# Side-chain changes in a minibinder against a glycosyl transferase

The target is a glycosyl transferase family 1 domain-containing protein.

Target sequence: MLKVLHIYKTYYPDTFGGIEQVIYQLSEAGYKNGIKSTVFSLSKQRNVDSMILGNHVVYYARTSFEIASTPFSLYAIDRFKELAKSADIIHYHFPYPYMDLLHFICGVKKPTVVSYHSDIVKQKTALKIYQPLMHRFLNSVDRIIASSPNYVKTSSILQRYIDKVTVIPYGLDRSSYPVPSEEKLRYWKALFKDEFFLFVGAFRYYKGLHILLDAAKNNDFNVVIVGSGDAENELKSLAQKLELKNVHFVGAVSDEDKSALLTLCYCVVFPSHLRSEAFGISLAEGAMYGKPLISAEIGTGTSFINIHNETGIVVERNNPQALQDAMFKLISEPELAKHYGSNAYQRYLDFFTAEHMIEKYSAVYHELISEAEL

Starting binder: QFSDDDSAYAAIFAAFLDAAFDDDDDDDLEALAALTREERRGIYRFFRRFFRDDPELRRVGDFFRDLAERAR

The two are predicted to dock like this:
């Protein structure tokens, strides 16, 4: 089996983010395809050096101490050296500046892949300080992976390294999602029937929930908002100020509840308005469940998943009126919505399955192994 | 070669960047100010020793030296 070492700053079960999900999906699909994955991560809370997660092993660098609520480890260098010796491929998950330092300090000679999940789009001084290290690192690695052609087109960093960029979209394994019980389906159907727009995601500013709330004015169609985050109180206050009766904050729910809501919803709405949203896993989940999609044009993978007038509607970013018009159009045209949902499912099958993702990564890994042997 | 002090200051530099990049609303002056004078000097020494053949990375190290020599 080909041995791949994944490096990222955080992983399950300490954190549950989109990049963690991508690494998990890739590692589990890899096992089915002759790839043995190991993940190396930091941990705030672990007293153990490793654990088994599904069919792959996770190694943690124990947190030595925290600065500004950020953990780091004095032991990571020696641990990374040891793990890299055993690996055939080193797979970095960018951005993670400590990873760049580990790469150079440890003198990595194995073939290297970087998944470029997003640009660093903020912070003027810190980015200027980091950029020399970032460019040295990206120049040193053998392959850079971007999640969509849309992101490559609009990222000046990816354009600079275009000769080593390969596009591999994120993939989801439908069988890894729970089948909702009839009890869960009855519960949510009793509250919202199947006549609601669904948002799923952390409450971050770039997700554009404030735009969705403004778009929900003067309507009686339901909007169900799944998630939590630092902006929760501000968003609930805004909904109250706007006197929204059709917007429902249901909190962070179980995976089974999420699957029930995806099964029942009319449409998935993902109004992310800033480039911090590089792909849009919630849109890919909507497509996987055969749902029509509404998203905003931001020059990222969200418009690779949602194709305007094919799988749903893509609206101008930061435009509550355009978002409202899109929502109303789908409610008013149920056969069009069903048609978009069917196309979204076909697009999921064509581009966003875990099998498609691992097939493309396996080709890259084997190519790099063959080139190193020459 | 790489010392235990270099390991600590590499980690401190990375923690500074992670803190600066995780904060959506604040500029990075607060993260920078959280570094002690000794931490700033240690980062400088790490960059000078480990990245001596890279003019851009040497300038990054020099920035931390200059910052450590200010009155505050």
């Amino acid at each position: 089996m080909l041995k791949v070492l994944h490096i990222y700053k955080t992983y399950y079960p300490d954190t549950f983010g989109g990049i963690e999900q991508v690494i998990y999906q890739l590692s589990e699909a890899g096992y089915k395809n002759g790839i043995k994955s190991t993940v190396f991560s930091l941990s705030k809370q672990r007293n153990v050096d490793s654990m088994i997660l599904g069919n792959h092993v996770v190694y943690y660098a124990r947190t030595s101490f925290e600065i500004a609520s950020t953990p780091f480890s004095l032991y990571a260098i020696d641990r990374f050296k040891e793990l890299a010796k055993s690996a055939d491929i080193i797979h970095y998950h960018f951005p993670y500046p400590y990873m760049d330092l580990l790469h150079f300090i440890c003198g990595v000679k194995k073939p290297t892949v970087v998944s470029y999940h997003s640009d660093i789009v903020k912070q003027k001084t810190a980015l200027k300080i980091y950029q020399p290290l970032m460019h040295r690192f990206l120049n040193s690695v053998d392959r850079i992976i971007a999640s969509s052609p849309n992101y490559v087109k609009t990222s000046s960093i990816l354009q600079r390294y275009i000769d080593k960029v390969t596009v591999i979209p994120y993939g989801l394994d439908r069988s890894s999602y729970p089948v909702p019980s009839e009890e869960k389906l009855r519960y949510w159907k009793a509250l919202f029937k199947d006549e609601f727009f669904l948002f799923v995601g952390a409450f971050r500013y770039y997700k554009g929930l404030h735009i969705l709330l403004d778009a929900a004015k003067n309507n009686d169609f339901n909007v169900v908002i799944v998630g939590s985050g630092d902006a929760e109180n501000e968003l609930k206050s805004l909904a109250q100020k706007l006197e929204l009766k059709n917007v429902h904050f249901v909190g962070a729910v179980s995976d089974e509840d999420k699957s029930a809501l995806l099964t029942l919803c009319y449409c998935v709405v993902f109004p992310s308005h800033l480039r911090s949203e590089a792909f849009g896993i919630s849109l890919a989940e909507g497509a996987m469940y055969g749902k029509p999609l509404i998203s905003a044009e931001i020059g990222t993978g969200t418009s690779f998943i949602n194709i305007h007038n094919e799988t749903g509607i893509v609206v101008e970013r930061n435009n509550p009126q355009a978002l409202q018009d899109a929502m109303f159009k789908l409610i008013s045209e149920p056969e069009l919505a069903k048609h978009y949902g069917s196309n979204a499912y076909q697009r999921y099958l064509d581009f966003f399955t875990a099998e498609h993702m691992i097939e493309k990564y396996s080709a890259v890994y084997h190519e790099l192994i063959s080139e190193a042997e020459l | 070669q790489f010392s235990d002090d270099d390991s600590a200051y590499a980690a401190i530099f990375a923690a500074f960047l992670d803190a600066a990049f995780d904060d959506d609303d604040d500029d990075d002056l607060e993260a920078l100010a959280a570094l002690t004078r000794e931490e700033r000097r240690g980062i400088y020494r790490f960059f000078r020793r480990f990245f001596r053949d890279d003019p851009e990375l040497r300038r990054v190290g020099d920035f931390f030296r200059d910052l450590a020599e200010r009155a505050r």

All structures and binding effects here are computed, not measured.

## F46M and D54N

Binder F46, in helix 3, rests against target L101 and I105, while the binder's loop residue D54 forms a salt bridge with target R136. The mutant scores far below the starting sequence and cannot be placed reliably on the target. Losing the aromatic ring, the charge pair or both could be responsible.

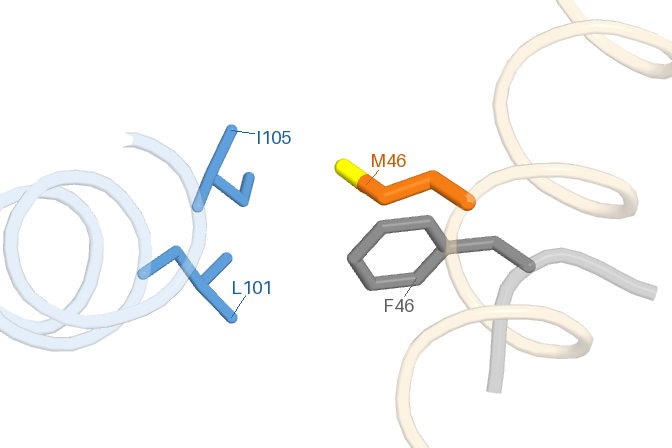
F46M, overlaid on the parent's pose near target L101 and I105, with the old side chain gray, the new one orange and target residues blue. These views use one predicted model apiece and draw its polar contacts as dashes; the description keeps to bonds found in a majority of the models.

## F2W, L57Y and F63K

Near the binder's N-terminus, F2 touches target I77 and I105. In helix 4, L57 meets target P132 and L133, and F63 meets target I129. The calculation strongly disfavors this mutant and finds no convincing binding mode. The larger rings may not fit, and lysine would bring a charge to a nonpolar patch.

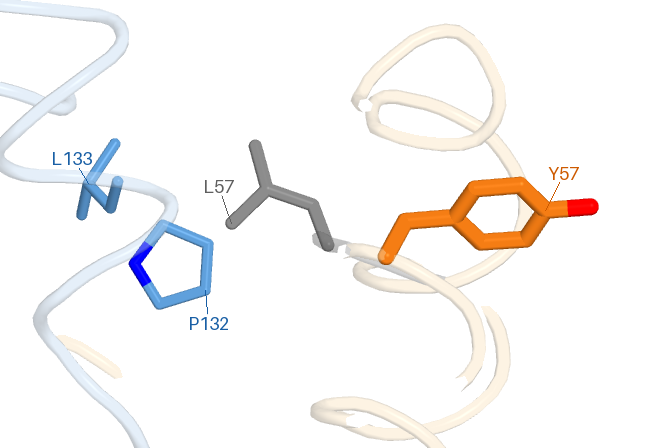
L57Y beside target P132 and L133.

## I12V and A34E

Neither I12 in binder helix 1 nor A34 in helix 2 has a consistent target contact. The pair is predicted to stabilize the complex, and both changes enter the parent sequence. V12 only grazes target I67, E34 finds no partner, and binder F2 loses target I105, so the contacts do not explain the gain.

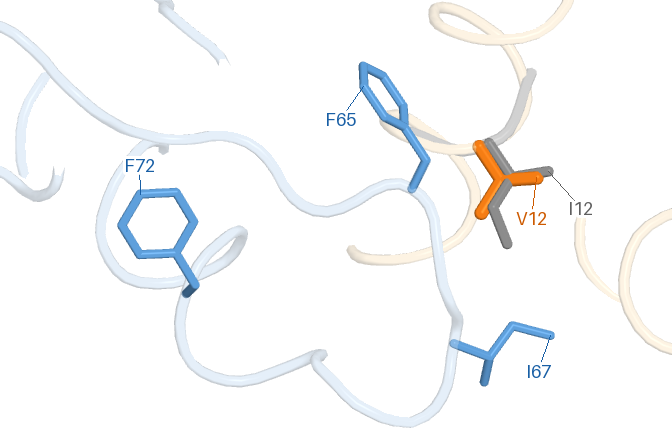
I12V with target F65, I67 and F72.

## D18M and E39F

Binder D18, in helix 1, lacks a steady partner, and E39 in helix 3 just brushes target I67. This mutant is inferior by the score. M18 reaches target K9, T70, F72, Y96 and P97, but F39 makes no lasting contact and binder F46 loses target L101. The added packing may not repay the removal of an acid near the target's lysine.

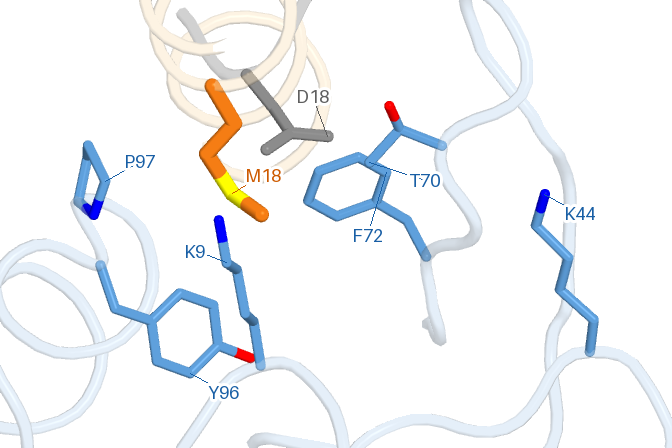
D18M among target K9, K44, T70, F72, Y96 and P97.

## E39S and F63L

These changes shorten binder E39, at the edge of target I67, and replace the F63 ring lying on target I129. The mutant scores below the parent sequence. S39 has no stable contact, and although L63 still meets target I129, neighboring binder F64 no longer does. An aromatic ring at 63 may support the local packing better.

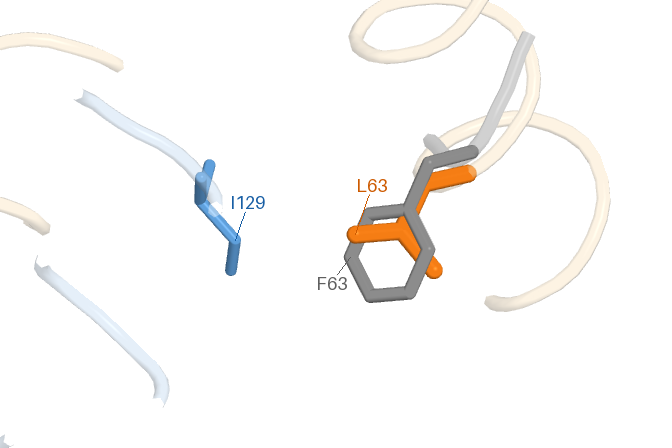
F63L next to target I129.

## Y9L and D25L

Y9 in binder helix 1 has no regular target contact, while D25, in the following loop, makes a backbone hydrogen bond to target K124. The changes are expected to reduce affinity sharply. L25 bonds to target K122 instead, and binder D24 loses its salt bridge to that lysine. A rearranged acidic loop is one plausible cause, though Y9L may contribute.

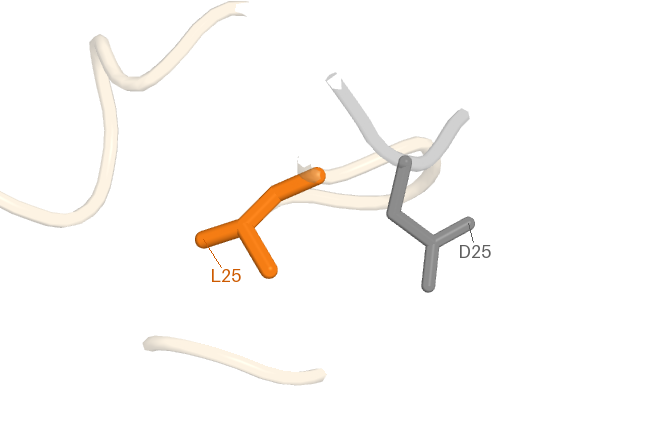
D25L, with no target residue close enough to draw.

## A15V and F63M

Binder A15, in helix 1, sits against target F65, and F63 covers target I129. The mutant is disfavored by the calculation. V15 trades its contact for a glancing one with target T70, while M63 stays on target I129. Branched valine may fit this helical site poorly, or flexible methionine may be an inadequate substitute for the ring.

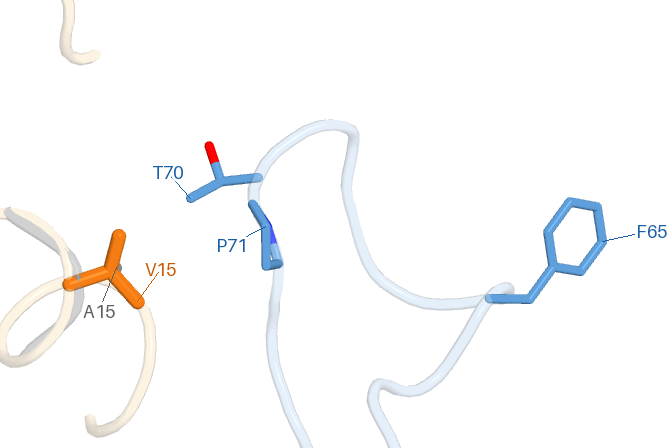
A15V with target F65, T70 and P71.

## S7L, D18E and F21L

Along binder helix 1, S7 skims target I77, D18 has no steady contact, and F21 nestles among target I120, A126, L127 and Y130. The mutant scores about level with the parent sequence, which is retained.

L7 now reaches target L74, I77 and I105, and E18 lightly touches target K9. L21 gains a backbone hydrogen bond to target Q123 but loses target L127, and binder D24 loses its salt bridge. Gains around position 7 may be offsetting losses around 21.

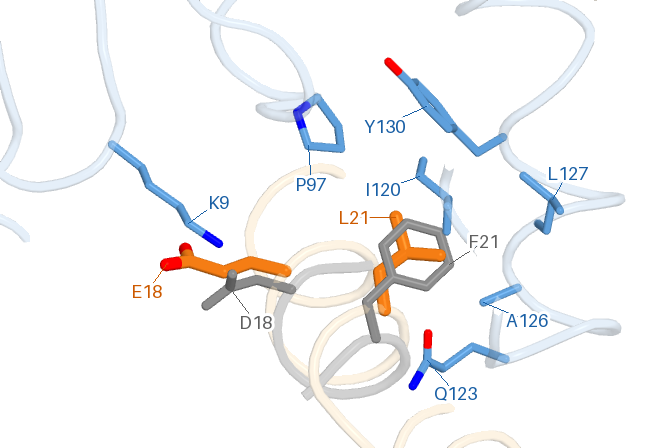
F21L and D18E with target K9, I120, Q123, A126, L127 and Y130.

## F46E and F50M

In binder helix 3, F46 and F50 both lean on target I105, and F46 also meets target L101. The changes are predicted to destabilize the complex severely, and no trustworthy pose emerges. Burying glutamate against nonpolar side chains is probably costly, although its effect cannot be separated from that of F50M.

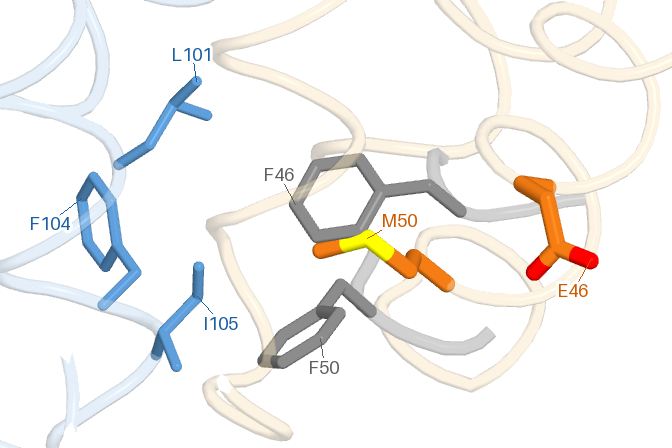
F46E and F50M, overlaid on the parent's pose near target L101, F104 and I105.

## E38D and F51Y

Binder E38, in helix 3, has no persistent target contact, whereas loop residue F51 lies against target L101 and F104. The mutant is far inferior by the score. D38 remains unengaged, and Y51 leaves both hydrophobic partners for target R136. The added hydroxyl may be unwelcome in that nonpolar site.

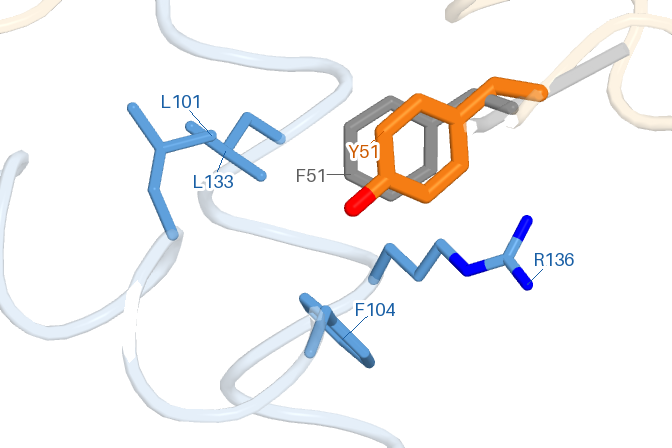
F51Y with target L101, F104, L133 and R136.

## Y9H, D18E and F21L

Of these binder helix 1 residues, only F21 steadily engages the target, at I120, A126, L127 and Y130. The mutant scores below the parent sequence. E18 forms a salt bridge with target K9 and H9 stays uninvolved, but L21 loses target I120, binder L17 loses target A126, and binder D24 loses its bridge to target K122. Those last two losses occur in both F21L mutants, suggesting that the ring helps seat its neighbors.

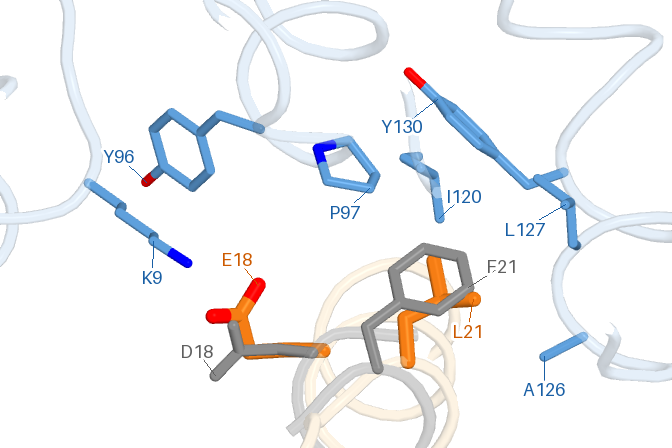
F21L and D18E with target K9, Y96, P97, I120, A126, L127 and Y130.

## A14V and F63L

Binder A14, in helix 1, faces target Y98, and F63 contacts target I129. The changes are expected to reduce affinity. V14 keeps its partner, but binder A11 loses that same tyrosine. L63 shifts to target P132, which binder L57 no longer touches. Extra bulk at 14, the missing ring at 63 or both may disturb how the helices sit.

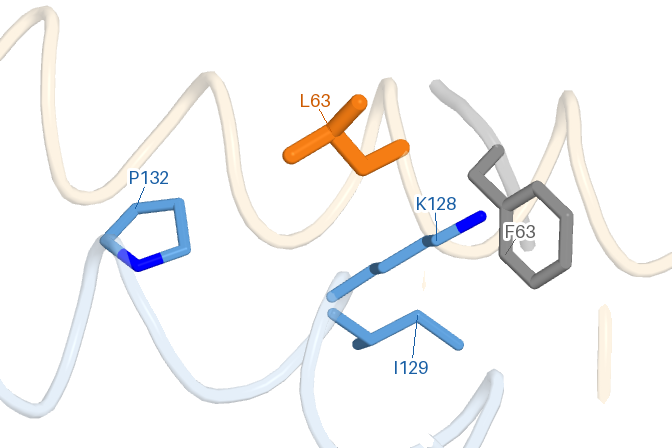
F63L with target K128, I129 and P132.

## A15E, L17W and D23Y

In binder helix 1, A15 touches target F65, and L17 fits against target P97, A126 and Y130. Loop residue D23 makes a backbone hydrogen bond to target K124. The calculation heavily disfavors the mutant and leaves its placement uncertain. Tryptophan may overfill the leucine site, though the charge added at 15 or removed at 23 could also matter.

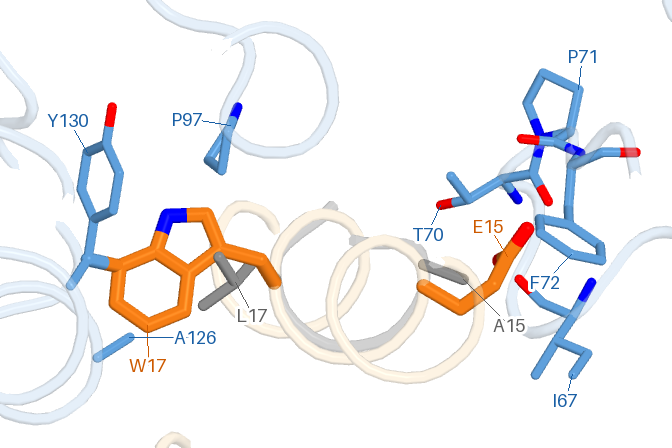
L17W and A15E with target I67, T70, P71, F72, P97, A126 and Y130.

## Q1L, F21Y and E39I

The binder's terminal Q1 has no fixed partner, F21 occupies the site around target I120 and Y130, and E39 grazes target I67. This mutant scores far below the parent sequence, with no dependable model of the complex. Burying a hydroxyl at 21 may be the problem, but that change is not tested alone.

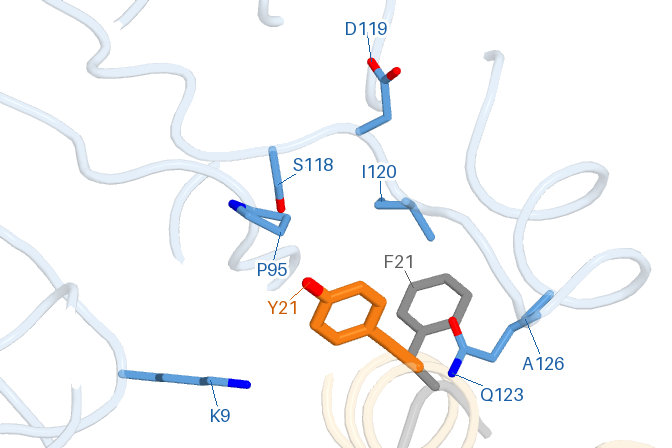
F21Y with target K9, P95, S118, D119, I120, Q123 and A126.

## S7L, D18E and A31I

Binder S7 makes only slight contact with target I77, and neither D18 nor helix 2 residue A31 holds a target partner. The mutant is favored by the calculation, and all three changes are kept.

L7 settles against target I77 and I105, E18 forms a salt bridge with target K9, and I31 has no consistent contact. Binder F21 also gains target P97, and binder F50 gains target F104. Leucine plausibly covers hydrophobic surface that serine cannot, while glutamate reaches farther than aspartate. S7L and D18E only break even alongside F21L, so keeping F21, adding I31 or both appear to matter.

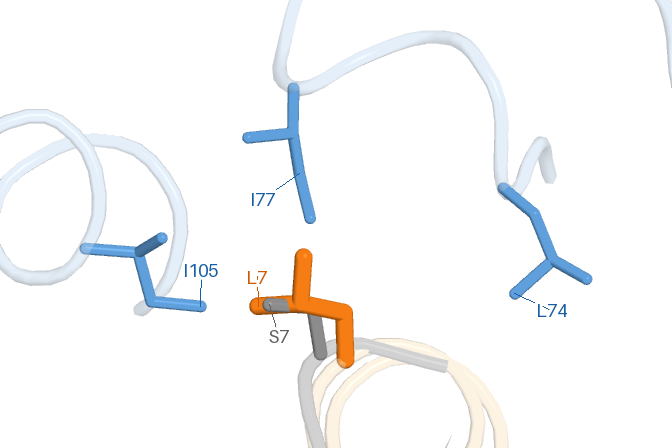
S7L with target L74, I77 and I105.

## What this target wants from a binder

The best design by the score carries S7L, I12V, D18E, A31I and A34E: QFSDDDLAYAAVFAAFLEAAFDDDDDDDLEILAELTREERRGIYRFFRRFFRDDPELRRVGDFFRDLAERAR

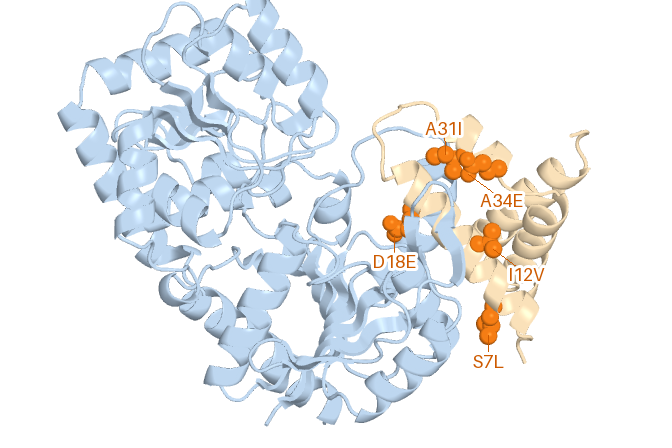
The final complex, with the target pale blue, the binder pale orange and side chains that differ from the start as orange spheres.

The predictions favor a broad hydrophobic face. On the binder, that means phenylalanines at 46, 50 and 51 for the patch formed by target L101, F104 and I105, with leucine at 7 extending to target I77. Binder L17 and F21 fill the region around target P97, A126 and Y130, while binder L57 and F63 cover target I129, P132 and L133. Small alanines appear to suit binder positions 14 and 15.

The favored design also pairs acids with the target's bases: binder E18 with target K9, and binder D54 with target R136. Binder D25 and D28 add hydrogen bonds along target K124 to A126.

Because the changes come in groups, lessons about single positions remain inferences. Still, the predictions argue against putting charges or hydroxyls into the hydrophobic sites, enlarging closely fitted side chains, replacing binder F63, or swapping the binder's loop acids for hydrophobic residues.